# Antibody variants against a Leuconostoc N-acetyltransferase

The target was an N-acetyltransferase from Leuconostoc.

Target sequence: MDFQHEPGRYFLEADGKRLAEITYTTINDGQTYAINSTIVDPALRGQGVAAALLDAVVDEARANGMTVHPICSYARKAFFNQPDKYQEIQYKP

Starting antibody Fv, numbered sequentially along each chain: VH: QVQLVQSGAEVKKPGASVKVSCKAFGYAFTFHFMHWVRQAPGQGLEWVGWILPEYGETNYAQKFQGRVTMTRDTSISTAYMELSRLRSDDTAVYYCARPKEFDYAFDIWGQGTMVTVSS VL: DIQMTQSPSSVSASVGDRVTIACRASESISNLLNWYQQRPGKAPQLLIYAANNLHSGVPSRFSGSGSGTDFTLTINSLQPEDFATYYCQQYGNQLYTFGGGTKLEIK

Predicted complex (target, then binder):
């Protein structure tokens, strides 16, 4: 799934409606992305969209040598349920 | 059964502090934000802030910065809101509420705690 | 900050009427708006999320519409249990701003 990207967000937008979005900010002196929110339109739920949004942020962080701090509920659950996938990149404050 | 149960009504004098508790049942307490919302008698709803129980991180509405402290005890699935230097216009019902994932709507509310501040 | 304006502040209607309540945001919030019902002496209850999605267990006589800045809540065929105060709430900027409320009184 190809998301649009701006600094601090990956998103999918159609007809003026925000269908999917993950937002993140930089913390820890530029070394960490904090994932602040994940929005998925009810029509897109159950299709792996949230996981794809999260993977986009995590892949960007990994490419930049950064860590990730999951703040929003979806990201925290994903990191907790899939430690093999996320533990190595998780920010430890 | 998912529910939030709050502590009982409080009567306080101006200048005092109050600490309201909110105990969660029936869901994984640490995975969900806990929000606090207040309502003065005859008035509308006003967002106070949230706490992230897993880490204890908080975010407060600007109006309450410096007077509100939100904490939690994860071993008993309980969130707390403390409001200090009480004024008569802090008289309100204080609600805890849990947001839904993805749309951040408050789908579960506590029953409310009346806090009365009077001389 | 995003301001939320509800109108009317109160309305009286009869059982069976169609009632429309408006909510306007000071800037676009896309479809990131929720509606709540609060009966006297009770905590608010979620009615509609993301502008037009009915929360589980909410009767189908309730509906929501709108995006951007202008939103409506509609009750088709008003019932006696619908007398309550209704609030909109935005989350488009991750601050949680409520409208001032609309009190619905049944004649």

All structures and binding effects described here were computed, and none was measured.

## The heavy-chain loops

Trial 1 combined heavy-chain L52V with light-chain Y49R, and was strongly disfavored by the calculation. Heavy-chain L52, in CDR-H2, had rested against target I71 and R76, while light-chain Y49, a framework residue, had lain against target P42. The variant could not be placed reliably on the target, so its contacts offered no explanation. The starting design remained the template, the best design so far and the basis for the next trial.

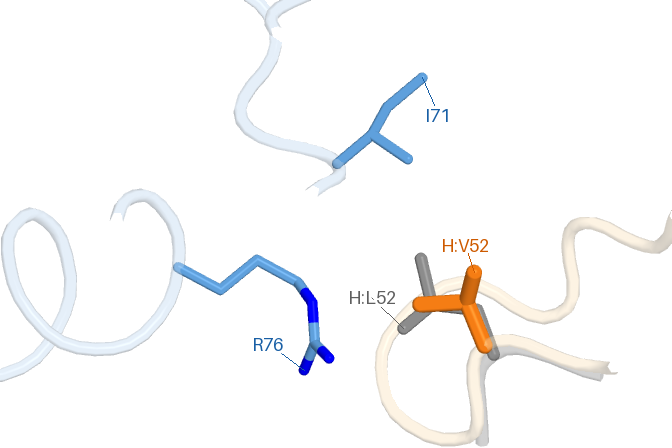
Heavy-chain L52V overlaid on the earlier pose, with the old side chain in gray, the new in orange, and target I71 and R76 in blue. The close-ups each come from a single predicted structure, whose polar contacts are dashed; some don't hold up in repeat predictions, and the text doesn't count them.

In trial 2, heavy-chain F31Y and F102R gave a much lower predicted affinity. In CDR-H1, F31 had contacted target K77 and F80 and hydrogen-bonded through its backbone to target S73 and R76. In CDR-H3, F102 had nestled among target T38, V40, R45, A50 and Y74. An arginine there might be repelled by target R45, but no dependable structure emerged to support this, and neither replacement was tested alone.

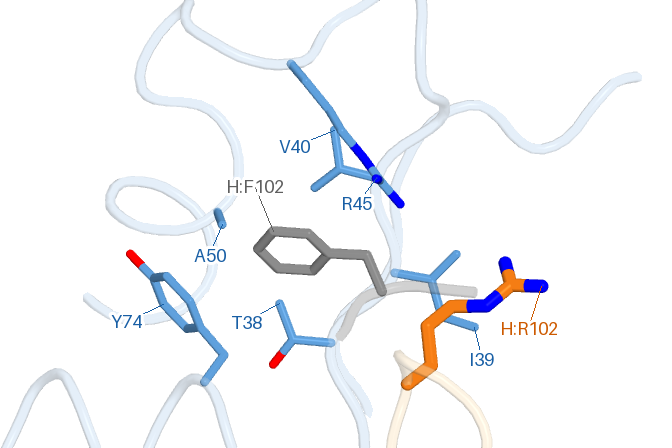
Heavy-chain F102R with target T38, I39, V40, R45, A50 and Y74.

## CDR-L1 and CDR-H3 around target I39

Trial 3 made one replacement, light-chain N31W, and the modelled interaction became much stronger. The CDR-L1 asparagine had touched only target K17, whereas tryptophan spread across target R18, L19, I39, V40, D41 and P42. Its broad ring probably helped by burying nonpolar surface that a small amide left exposed. This variant became the template.

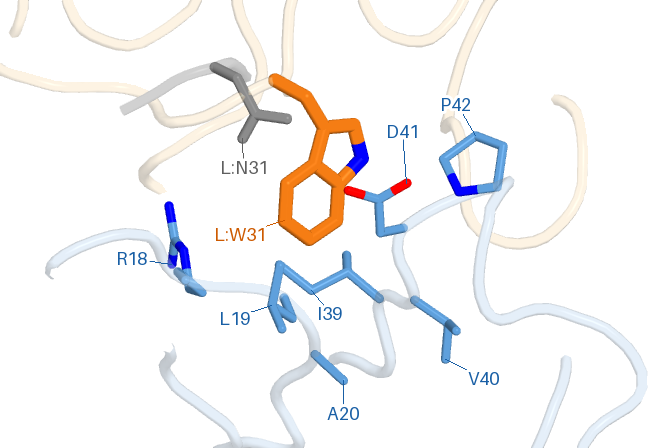
Light-chain N31W with target R18 to A20 and I39 to P42.

Heavy-chain F31M and F102Y, paired in trial 4, were predicted to destabilize the complex and were dropped. Methionine kept the backbone hydrogen bond to target R76 and touched target K77 instead of F80. Tyrosine retained target R45, A50 and Y74 but lost T38, I39 and V40, and nearby heavy-chain Y104 lost its hydrogen bond to the target T38 backbone. The added hydroxyl may have shifted CDR-H3, although the methionine could also have contributed.

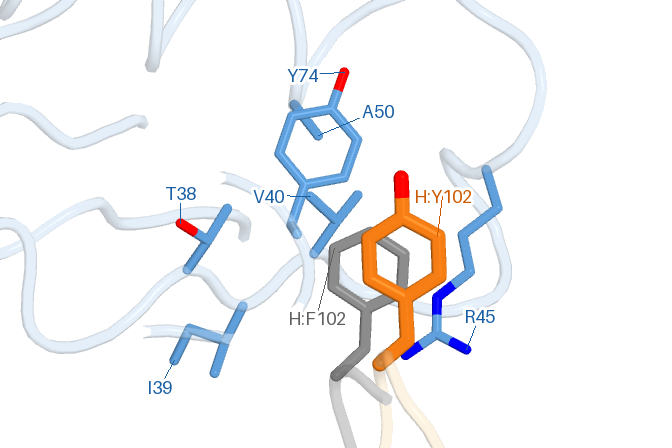
Heavy-chain F102Y among target T38 to V40, R45, A50 and Y74.

## The surfaces at target I71 and I39

Trial 5 introduced heavy-chain E57M and light-chain L32I, and predicted affinity rose. In CDR-H2, the glutamate's hydrogen bond to target H69 gave way to methionine packing against target I71, a natural pairing of nonpolar side chains. The CDR-L1 isoleucine touched target I39, as leucine had. Elsewhere, light-chain Y91 gained a hydrogen bond to target S37, and light-chain Q94 reached target N36. The benefit could not be assigned to either replacement, and both entered the template.

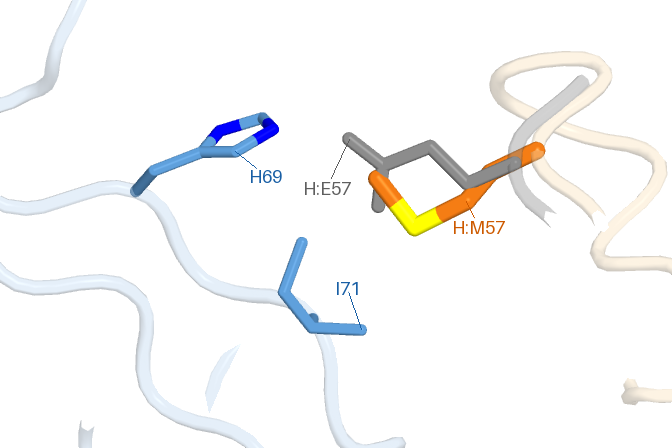
Heavy-chain E57M beside target H69 and I71.

With heavy-chain F33T and light-chain Y49F in trial 6, the modelled interaction became far weaker. The CDR-H1 phenylalanine had covered target I71 and C72, but threonine made no lasting contact. Light-chain position 49 only grazed target P42 and R45 with either ring. Loss of the heavy-chain aromatic packing was therefore the likelier cause, though it was not isolated.

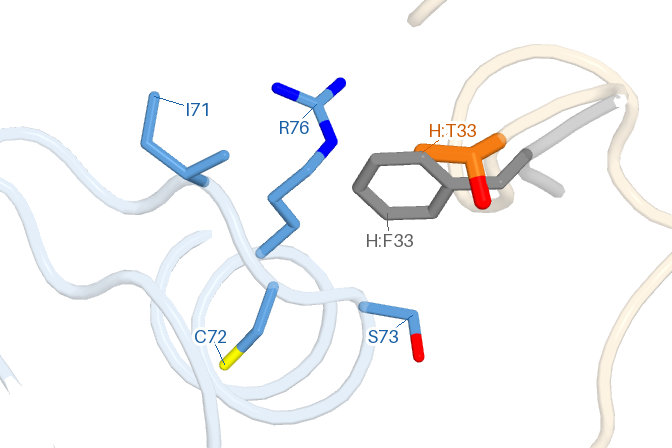
Heavy-chain F33T with target I71, C72, S73 and R76.

## The light-chain rim

Trial 7, light-chain I32V with A50F, left predicted affinity about the same. Valine still reached target I39. In CDR-L2, alanine had touched only target P42, and phenylalanine added I39, V40 and D41, while light-chain W31 lost its contact with target D41. The new ring may have largely shared surface that the tryptophan already covered. Neither replacement was kept.

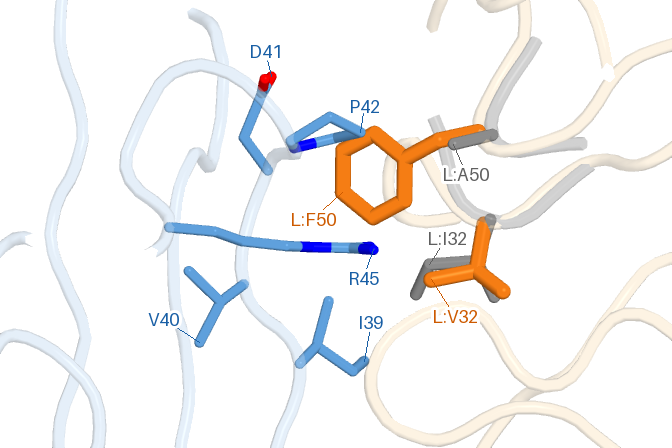
Light-chain A50F and I32V with target I39 to P42 and R45.

In trial 8, light-chain G92D was neither favored nor disfavored by the calculation. The CDR-L3 glycine had made no persistent contact, and aspartate merely brushed target R18. Opposite charges can attract, but no salt bridge formed, and a glancing approach presumably offered little. The template kept its glycine.

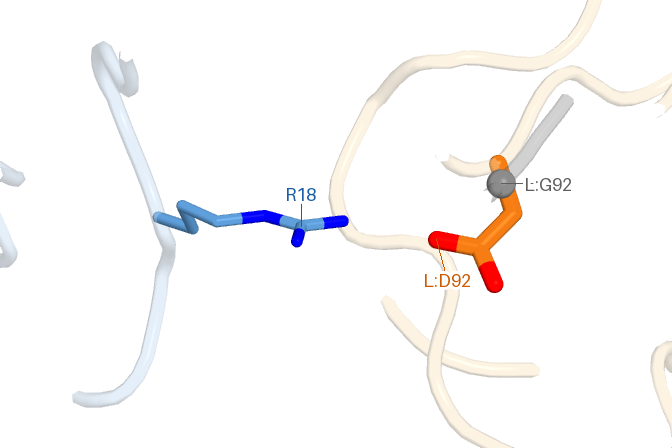
Light-chain G92D near target R18.

## The aromatic contacts

Trial 9 joined heavy-chain F33L and Y104V, and was predicted to destabilize the complex severely. Leucine held on to target I71 but lost C72. In CDR-H3, valine still touched target I39 but lacked the tyrosine's hydrogen bond to the target T38 backbone. Staying hydrophobic was apparently insufficient at one or both positions, perhaps because the smaller side chains had neither the same reach nor a hydroxyl.

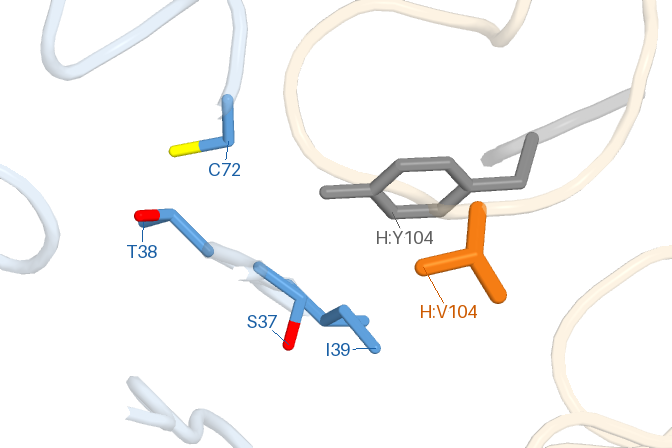
Heavy-chain Y104V with target S37, T38, I39 and C72.

Light-chain W31I and Q94L, in trial 10, made little difference to the modelled interaction. Isoleucine touched target K17 and D41, giving up the tryptophan's contacts with target R18, L19, I39 and V40. Leucine in CDR-L3 lay against target N36, just as glutamine had. Unless the leucine offset a loss, this suggested that light-chain position 31 could manage with a smaller nonpolar side chain. The template was unchanged.

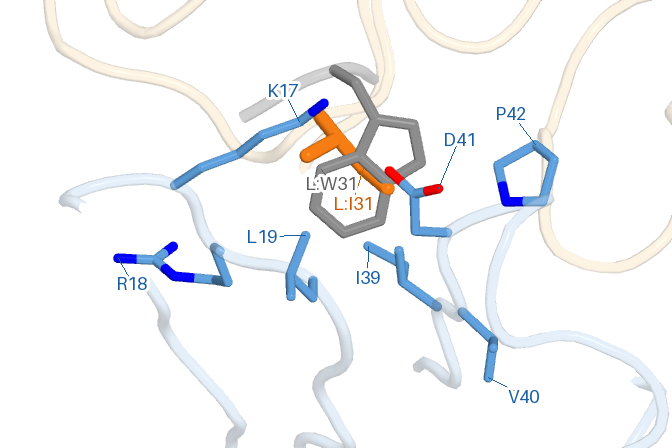
Light-chain W31I with target K17 to L19 and I39 to P42.

In trial 11, heavy-chain Y55Q and Y104S lowered predicted affinity sharply. In CDR-H2, Y55 had leaned on target H69, I71 and R76 and hydrogen-bonded to the target P70 backbone. Heavy-chain Y104 had likewise combined packing with a hydrogen bond, at target I39 and T38. Removing both rings plausibly removed two anchors, but the variant's placement was too uncertain to show new contacts.

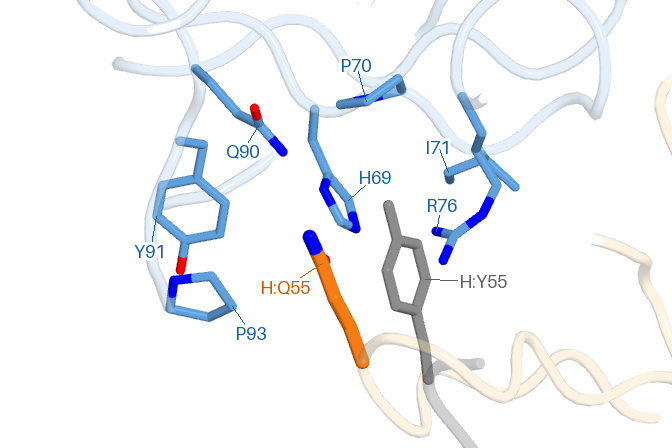
Heavy-chain Y55Q with target residues including H69, P70, I71 and R76.

## CDR-H3 between target T38 and R45

Trial 12 tested heavy-chain Y104D with light-chain S30N, a pair the calculation heavily disfavored. Aspartate lost both the hydrogen bond to target T38 and the packing against target I39, and light-chain Y91 lost its bond to target S37. Light-chain position 30 contacted target R18 before and after. That pointed toward the heavy-chain replacement, since a short, charged side chain is a poor cover for isoleucine.

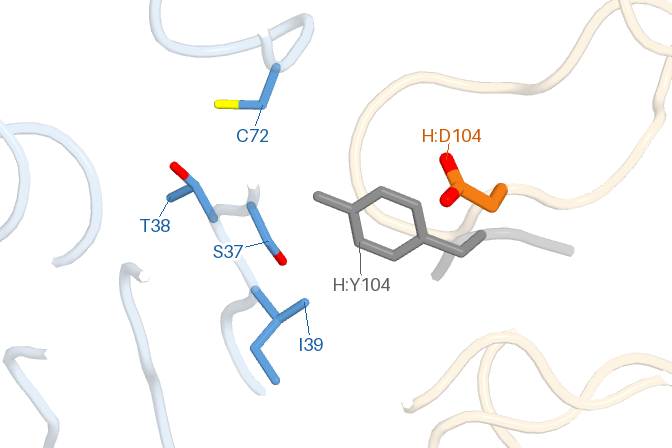
Heavy-chain Y104D beside target S37, T38, I39 and C72.

Heavy-chain D103F stood alone in trial 13, and the modelled interaction became much weaker. Aspartate had formed a salt bridge with target R45, whereas phenylalanine settled against target P42. Here the cost could be traced to a single position, where the new nonpolar contact apparently could not make up for the lost carboxylate.

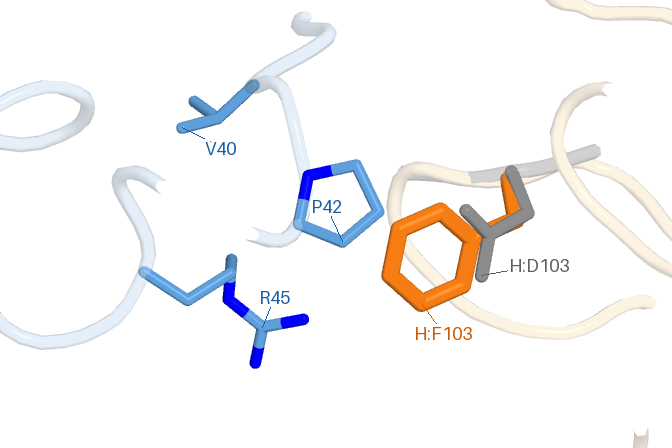
Heavy-chain D103F with target V40, P42 and R45.

Trial 14 combined heavy-chain F102D and light-chain N53R, with essentially no change in predicted affinity. Phenylalanine had contacted target T38, R45, A50 and Y74, while aspartate only skimmed T38 and R45. In CDR-L2, arginine touched target P42, as asparagine had. Heavy-chain D103 exchanged its salt bridge for hydrogen bonds to target S73, and heavy-chain Y104 lost its bond to target T38. The new bonds and the added negative charge near target R45 may have compensated, but the contacts did not fully explain the result. The pair was not carried forward.

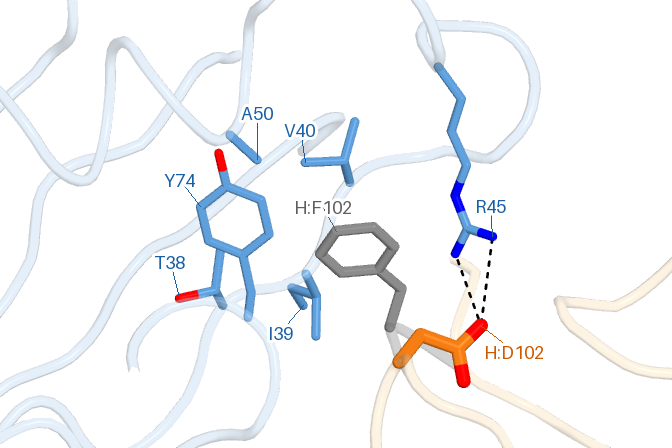
Heavy-chain F102D among target T38 to V40, R45, A50 and Y74.

## Target R76 and the patch around L19

Heavy-chain E54T and light-chain W31Q, in trial 15, were predicted to destabilize the complex greatly. The CDR-H2 glutamate had formed a salt bridge with target R76, to which threonine offered a hydrogen bond and packing but no charge. Glutamine made only faint contact with target K17, R18 and D41, losing the tryptophan's hold on target L19, I39 and V40. Either loss, or both, could have been responsible.

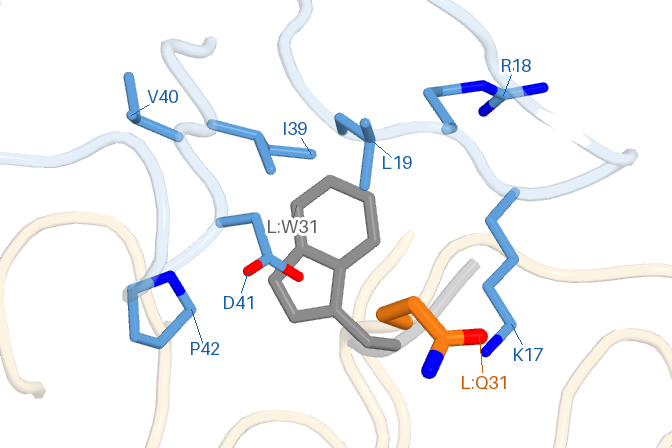
Light-chain W31Q with target K17 to L19 and I39 to P42.

Trial 16 paired light-chain W31L with G92D and was favored by the calculation, so both were kept. Leucine preserved the contacts with target R18, L19, I39 and D41, losing V40. The aspartate sat close to target E21, a meeting of like charges that would not normally help. Because G92D alone had been neutral on the same template, the gain probably came from leucine or from the combination, although the contacts gave no clear reason for it.

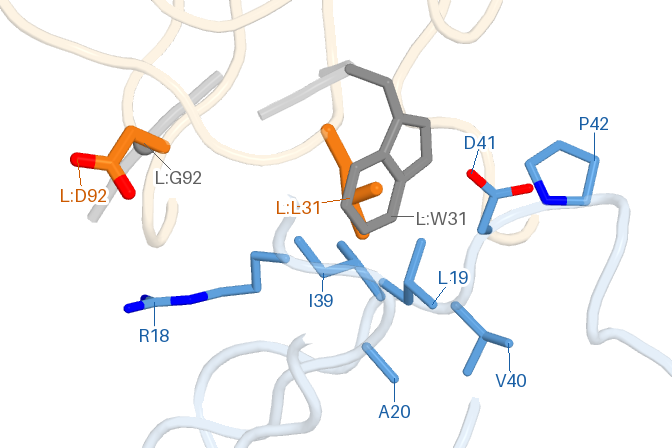
Light-chain W31L and G92D with target R18 to A20 and I39 to P42.

## The whole interface

The trial 16 variant was the best overall, with a much higher predicted affinity than the starting design. It differed from the start by heavy-chain E57M and light-chain N31L, L32I and G92D, and its interface was modelled with confidence.

Final design: VH: QVQLVQSGAEVKKPGASVKVSCKAFGYAFTFHFMHWVRQAPGQGLEWVGWILPEYGMTNYAQKFQGRVTMTRDTSISTAYMELSRLRSDDTAVYYCARPKEFDYAFDIWGQGTMVTVSS VL: DIQMTQSPSSVSASVGDRVTIACRASESISLILNWYQQRPGKAPQLLIYAANNLHSGVPSRFSGSGSGTDFTLTINSLQPEDFATYYCQQYDNQLYTFGGGTKLEIK

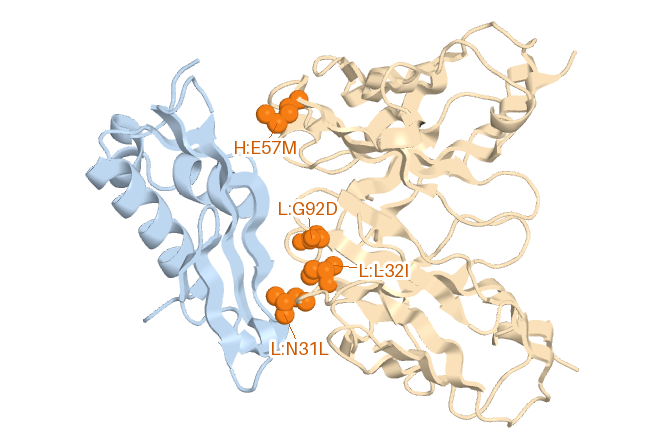
The final complex, with the target in pale blue, the antibody in pale orange and side chains that differ from the start as orange spheres.

The predictions favored a nonpolar side chain at light-chain position 31, facing the patch around target L19 and I39. Tryptophan, isoleucine and leucine were all accommodated, so hydrophobic character seemed to matter more than size. Heavy-chain M57 against target I71 and light-chain I32 against target I39 were favored as a pair, whereas added bulk at light-chain position 50 brought no evident gain.

On the heavy chain, the calculation preferred designs that kept aromatic F33 and Y55 around target I71 and Y104 at target I39, with both tyrosines hydrogen-bonded to the target backbone. It also preferred acidic D103 and E54 opposite target R45 and R76, although of these positions only 103 was tested alone. Heavy-chain position 102 accepted phenylalanine or aspartate, while variants carrying arginine or tyrosine there were disfavored. By these predictions, the changes to avoid were shrinking the rings at heavy-chain 33, 55 and 104, removing the acids that faced the target's arginines, and placing a polar amide at light-chain 31.